Substitutions in a minibinder against a fungal alpha/beta-hydrolase

The target was an alpha/beta-hydrolase from Fungi incertae sedis: MTSIILLPGNGCENPQEAIWYSWVMEKLKKHVTGETILRQFPDYELCKESIWLPFLKQEIGVDENFILIGHSTGAIAALRYAEKYKVKGIVLVSAYHTDLGDEWEAKSEYFSKEWHWDSIRNNSDWIIQFGSPDDSLVPIAEQRYVHEQVDSEYYELEERGHFVDDNDFPELVEKVTEKLI

The starting design was a minibinder of 63 residues: MLDLSPEDAKELYRNLLRRMMNNPKKKGKKRIIRVPFKGKIVVVDEEEWQYLKKLYKKIKAEQ

The site on the target consisted mostly of loops. It offered exposed backbone from G9 to N14, nonpolar side chains at I19, W104, L137 and V164, and acidic ones at E45, D102, D134 and D165. All structures and outcomes described here were predicted by a model, and none was measured.

In the starting design, the binder's first helix set Y13 and L17 against target L137, while R14 and R18 formed salt bridges with target D102 and E45, respectively. In the following loop, M21 lay against target I19 and its surroundings, and K25 and R31 both paired with target D165. The second helix brought K53, Y56 and K57 alongside target S136. Each mutant was made from the running best, initially this design, and all substitutions were in the binder.

1. Given K57E, the mutant was expected to roughly equal the running best in binding the target. K57, in the second helix, had rested against target S136, whereas the glutamate found no lasting partner. Binder M20 also lost its contact with target D165. Reversing the charge made little difference, which suggested that this position contributed little, and the starting design remained the running best.

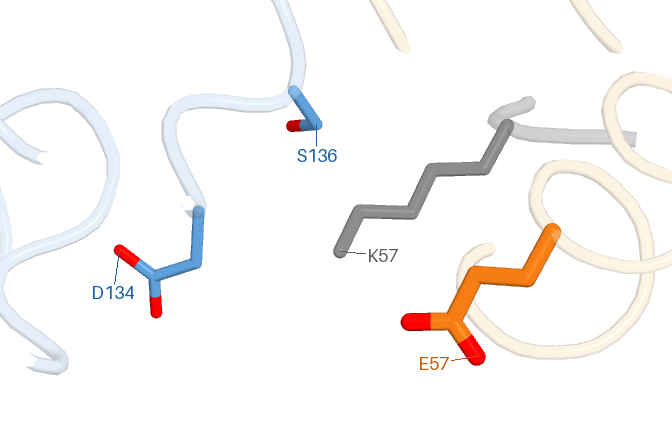
K57E is shown near target D134 and S136, with the old side chain in gray, the new one in orange and the target's residues in blue. These views use one predicted model apiece and draw its polar contacts as dashes; a bond that most other predictions lack is treated as absent in the text.

2. K25P was predicted to make the binder bind the target better. The loop lysine had formed a salt bridge with target D165. Proline gave that up, but lay against both target D165 and N167 and preserved the backbone hydrogen bond to N167. Nearby, binder P24 met target I19 and binder R31 gained a hydrogen bond to the backbone of target V164, although binder M20 lost touch with D165. Proline restricts the backbone and may have held the loop in a shape that suited the site. K25P was carried forward.

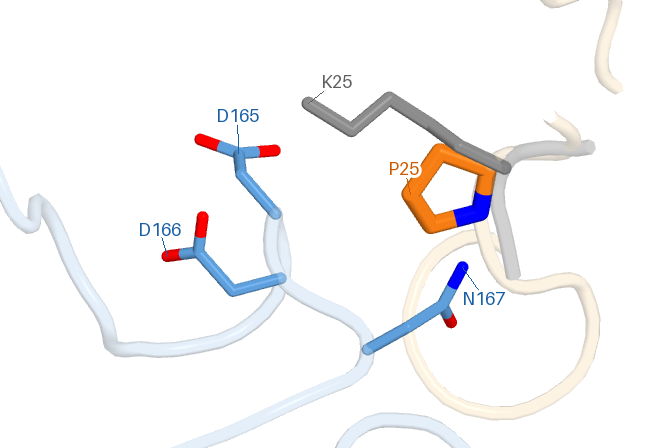
K25P is shown with target D165, D166 and N167.

3. The M21Q variant was modelled as engaging the target less strongly than the running best did. In the binder's loop, M21 had nestled among target G9, G11, C12, I19 and H71. Glutamine kept most of these contacts and the backbone hydrogen bond with I19, and added hydrogen bonds to target Y21, H71 and the backbone of G9 and N10. An amide must shed water to enter such a pocket, and the new bonds probably failed to repay that cost. Methionine stayed.

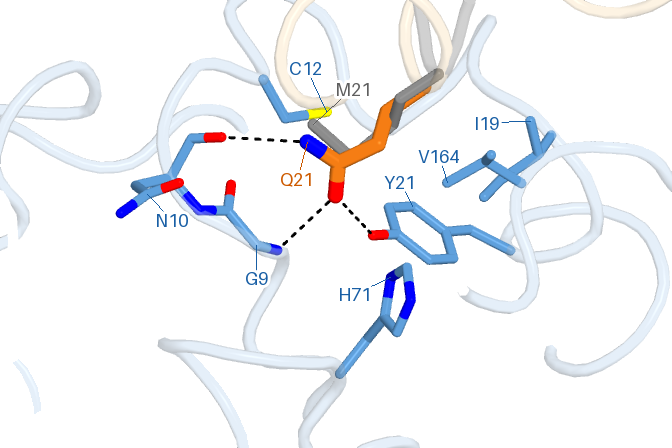
M21Q is shown among target G9, N10, C12, I19, Y21 and H71.

4. In the prediction, the M21R variant looked like a far worse binder than the running best. The mutant could not be placed reliably on the target, so no new contacts could be read. Arginine is longer than methionine and charged, and it plausibly fitted poorly in the space beside target C12, I19 and H71. The substitution was dropped.

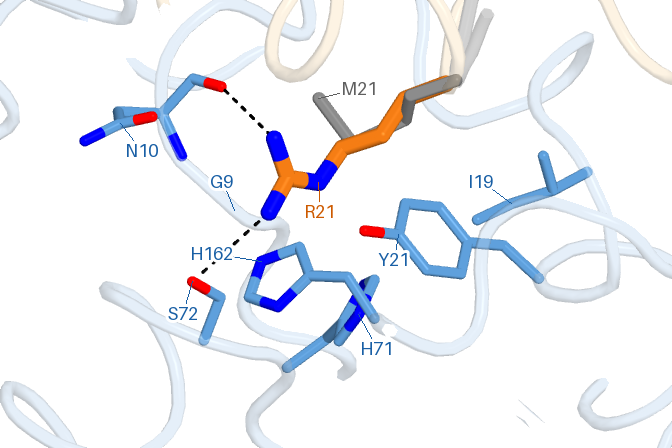
M21R is shown with target G9, I19, Y21, H71, S72 and H162.

5. With R34K, the mutant was expected to surpass the running best in binding the target. Position 34 lay in the binder's first strand, where neither arginine nor lysine made lasting contact with the target. The positive charge was conserved, and the contacts did not explain the gain. R34K joined K25P in the running best.

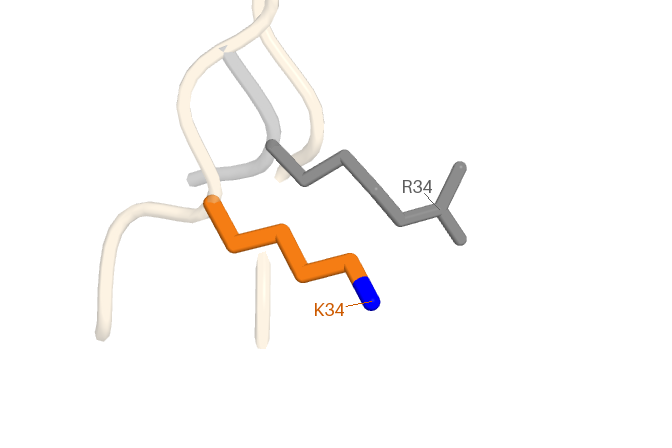
R34K is shown with no target residue near enough to be drawn.

6. R19H+M20Y made the binder's predicted binding much worse. In the running best, these first-helix residues had separate jobs: R19 formed a salt bridge with target E45, and M20 leaned on target V164. The mutant had no dependable placement. A mostly neutral histidine could have lost the ion pair, or the rigid tyrosine ring could have crowded V164, but the two effects could not be separated. Neither substitution was kept.

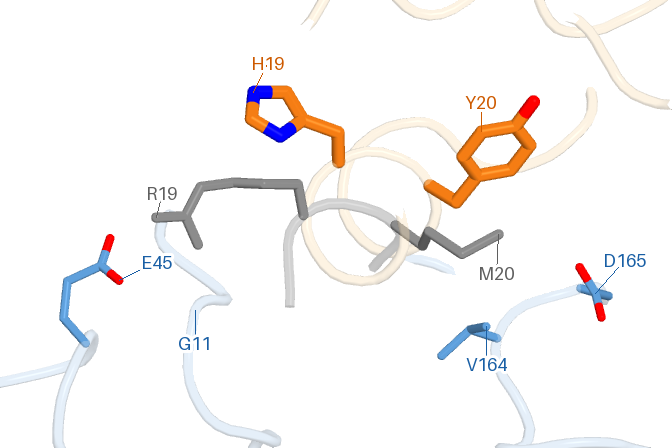
R19H+M20Y is shown with target G11, E45, V164 and D165.

7. The M21Q variant, now made on the design carrying K34, was computed to engage the target far less strongly than the running best did. Glutamine again hydrogen-bonded to target Y21 and the backbone of G9 and N10, but this time lost methionine's contact with target H71. Binder N22 also let go of target N14 and bonded to the backbone of target G11. Once more, extra hydrogen bonds seemed a poor exchange for a nonpolar fit, and M21 was retained.

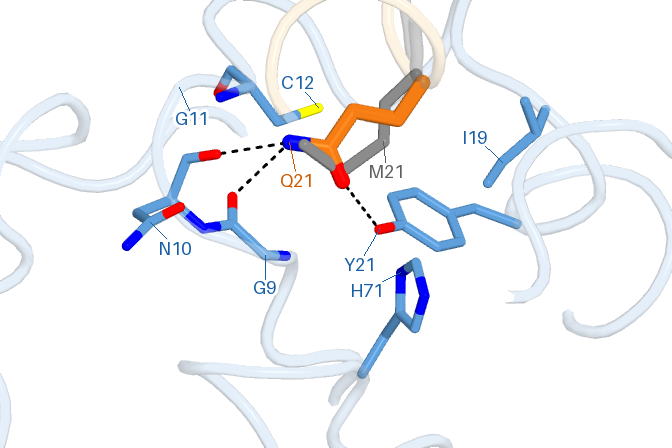
M21Q is shown beside target G9 to C12, I19, Y21 and H71.

8. As modelled, the R18M+W49I variant looked like a much worse binder than the running best. R18, in the first helix, had bridged to target D102 and E105, hydrogen-bonded to target N10 and lain against target W104. W49, in the second helix, had touched target D165. The mutant's position on the target was uncertain. Methionine cannot replace arginine's salt bridges, which offered a likely reason, but the smaller side chain at 49 may also have mattered. The pair was discarded.

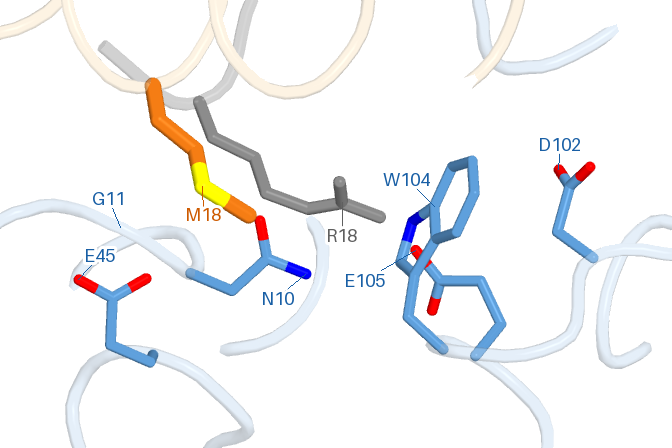
R18M is shown with target N10, E45, D102, W104 and E105.

9. Given M20P, the mutant was expected to fall far short of the running best in binding the target. M20 had contacted target V164 from the end of the first helix, and no trustworthy complex emerged with proline there. Proline lacks the amide hydrogen used in helical bonding, so it may have distorted the turn leading into binder M21, besides removing a long nonpolar side chain. The running best was unchanged.

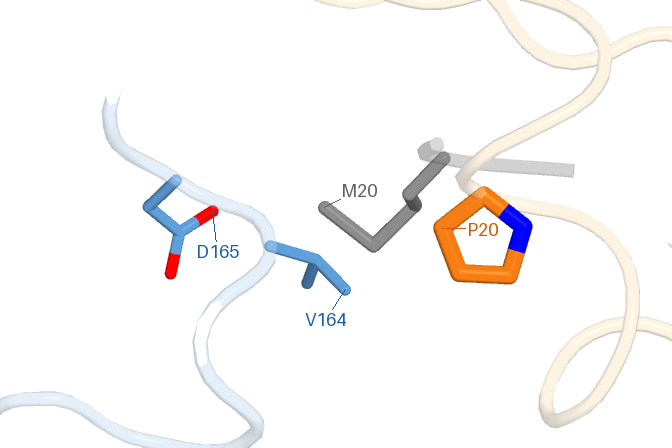
M20P is shown next to target V164 and D165.

10. R18N+M21E was predicted to make the binder bind the target far worse. The way the mutant would sit on the target was left unresolved. Asparagine lacks the reach and charge that had let R18 pair with target D102 and E105, while glutamate would bring a negative charge into the pocket beside target I19. Either change could have caused the loss, and neither was carried forward.

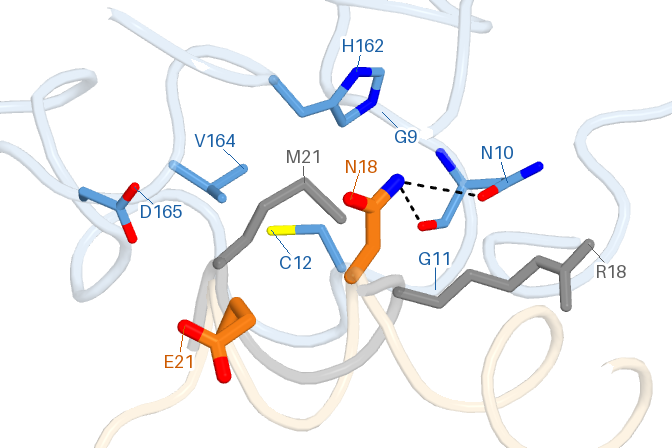
R18N+M21E is shown with target G9 to C12, H162, V164 and D165.

11. The N22Y+W49V variant was modelled as engaging the target much less strongly than the running best did. In the loop, N22 had hydrogen-bonded to the backbone of target E13 and N14, and W49 had lain against target D165. No reliable arrangement was found for the mutant. Tyrosine was probably too large to reproduce the small amide's bonds, although the loss of the tryptophan ring could not be excluded as a cause. Both substitutions were dropped.

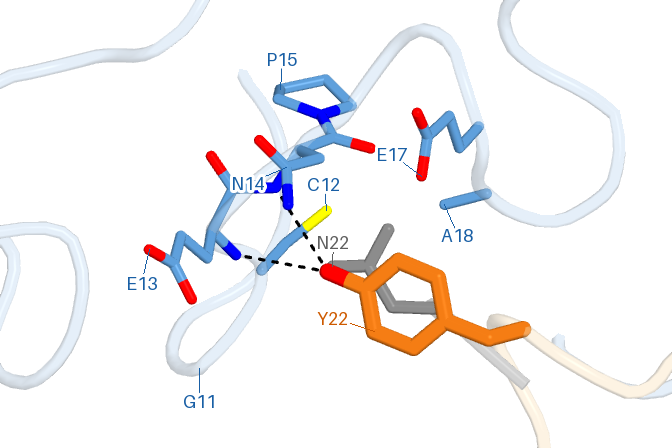
N22Y is shown with target G11 to P15, E17 and A18.

12. The M21R variant, this time with K34 present, again looked like a far worse binder than the running best in the prediction. Methionine had fitted against target G9, C12, I19 and H71, whereas the arginine mutant had no well-defined position. The many acidic residues of the wider site apparently did not make this pocket suitable for a positive charge. M21 stayed.

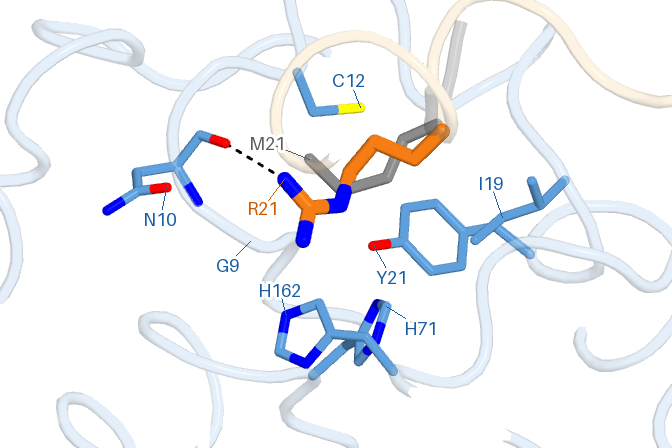
M21R is shown among target G9, C12, I19, Y21, H71 and H162.

13. With P25K, which restored the original lysine, the mutant was expected to fall well short of the running best in binding the target. The salt bridge to target D165 returned, and binder R18, M20 and M21 picked up contacts with target G11, D165 and V164, respectively. However, binder R31 lost its hydrogen bond to the backbone of target V164, and binder N22 no longer rested on target N14. Together with mutant 2, this suggested that loop shape was worth more here than an added ion pair. Proline was retained.

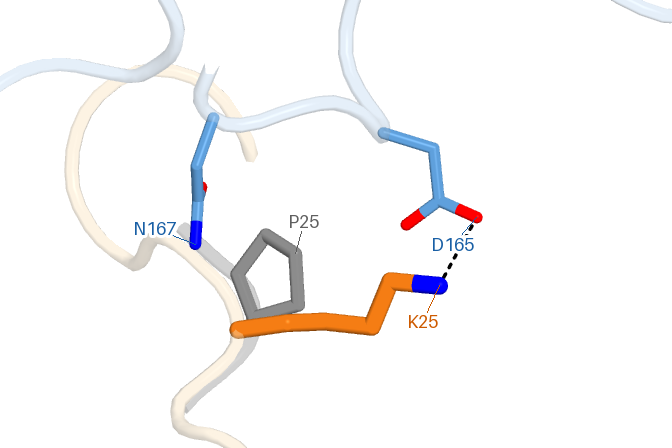
P25K is shown with target D165 and N167.

14. P24G made the binder's computed binding far worse. This loop proline had lain against target I19, and the glycine mutant could not be positioned with any certainty. Glycine removes the nonpolar ring and frees the backbone, so the cost may have come from lost contact, a looser loop or both. P24 stayed.

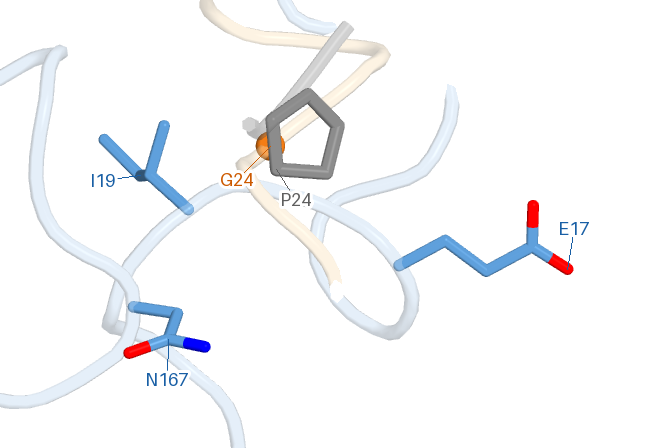
P24G is shown near target E17, I19 and N167.

15. The Y56F variant was predicted to engage the target far less strongly than the running best did. In the second helix, tyrosine had contacted target L137, whereas phenylalanine met target S136. Binder N22 also stopped resting on target N14 and gained a hydrogen bond to the backbone of target G11. Only a hydroxyl was removed, and it had shown no hydrogen bond to the target, so the contacts did not explain the size of the loss. Tyrosine was kept.

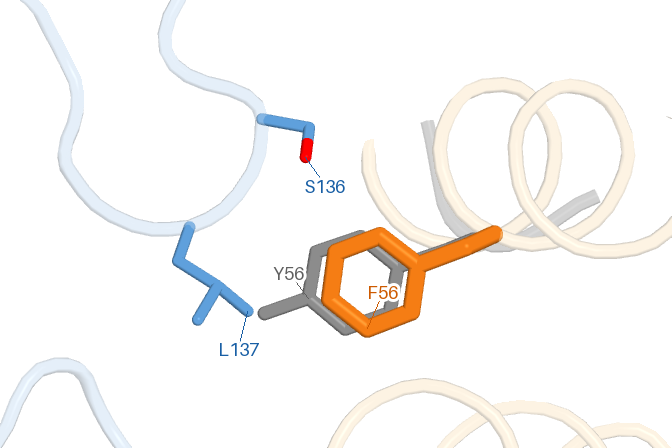
Y56F is shown with target S136 and L137.

16. In the model, the W49R+K60M variant looked like a better binder than the running best. Both positions lay in the second helix. Where tryptophan had simply touched target D165, arginine formed a salt bridge with it. M60 only grazed target L100, losing the lysine's hydrogen bond to that residue's backbone, and binder L17 gained a contact with target H162. The new charge pairing was a plausible source of the gain, but neither substitution was tested alone. Both were carried forward.

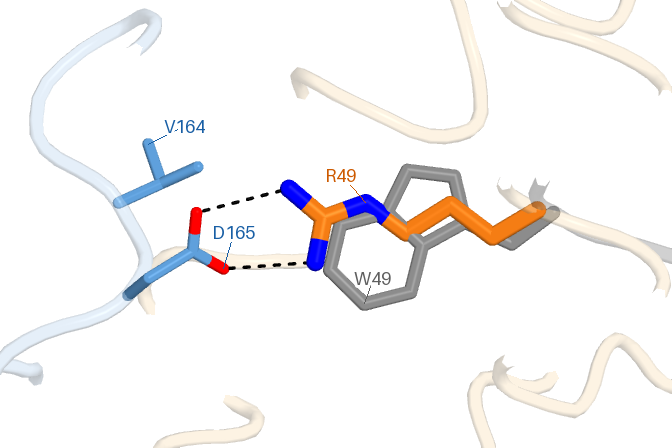
W49R is shown with target V164 and D165.

The best design overall carried K25P+R34K+W49R+K60M. It was predicted to bind far better than the starting design, and its interface was modelled with confidence.

Its sequence was: MLDLSPEDAKELYRNLLRRMMNNPPKKGKKRIIKVPFKGKIVVVDEEERQYLKKLYKKIMAEQ

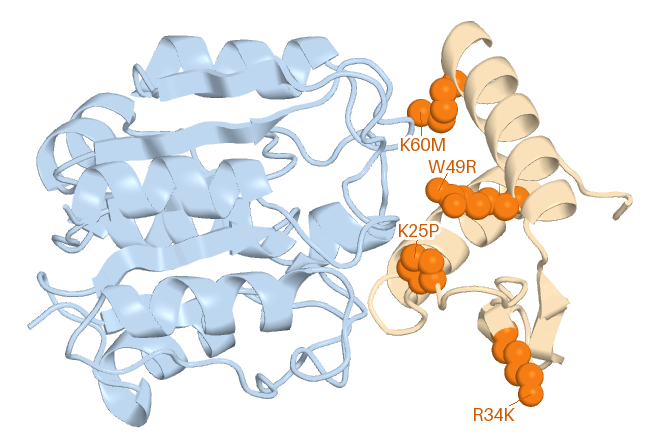
The whole final complex is shown with the target in pale blue, the binder in pale orange and the side chains that differ from the start as orange spheres.

For this target, the predictions favored a binder whose loop placed a flexible, nonpolar methionine at 21 among target G9, C12, I19 and H71, with a backbone hydrogen bond to I19. They also favored prolines at 24 and 25, lying against target I19 and D165. The small amide of binder N22 bonded to the backbone of target E13 and N14, although its importance was never isolated.

Around that loop, the favored design met the target's acids with arginines: binder R14 and R18 at target D102, R19 at target E45, and R31 and R49 at target D165. Nonpolar L17 and M20 of the binder covered target L137 and V164, and binder Y13 hydrogen-bonded to target S136. Tyrosine at 56 and lysine at 34 were preferred for reasons the contacts left unclear, while position 57 tolerated a charge reversal.

The predictions argued against glutamine or arginine at 21, proline at 20, glycine at 24, lysine at 25 and phenylalanine at 56. Replacing binder R18, R19 or N22 also looked risky, on the weaker evidence of paired substitutions. In the loop, they favored keeping the methionine and the prolines even when a replacement offered extra hydrogen bonds or a salt bridge.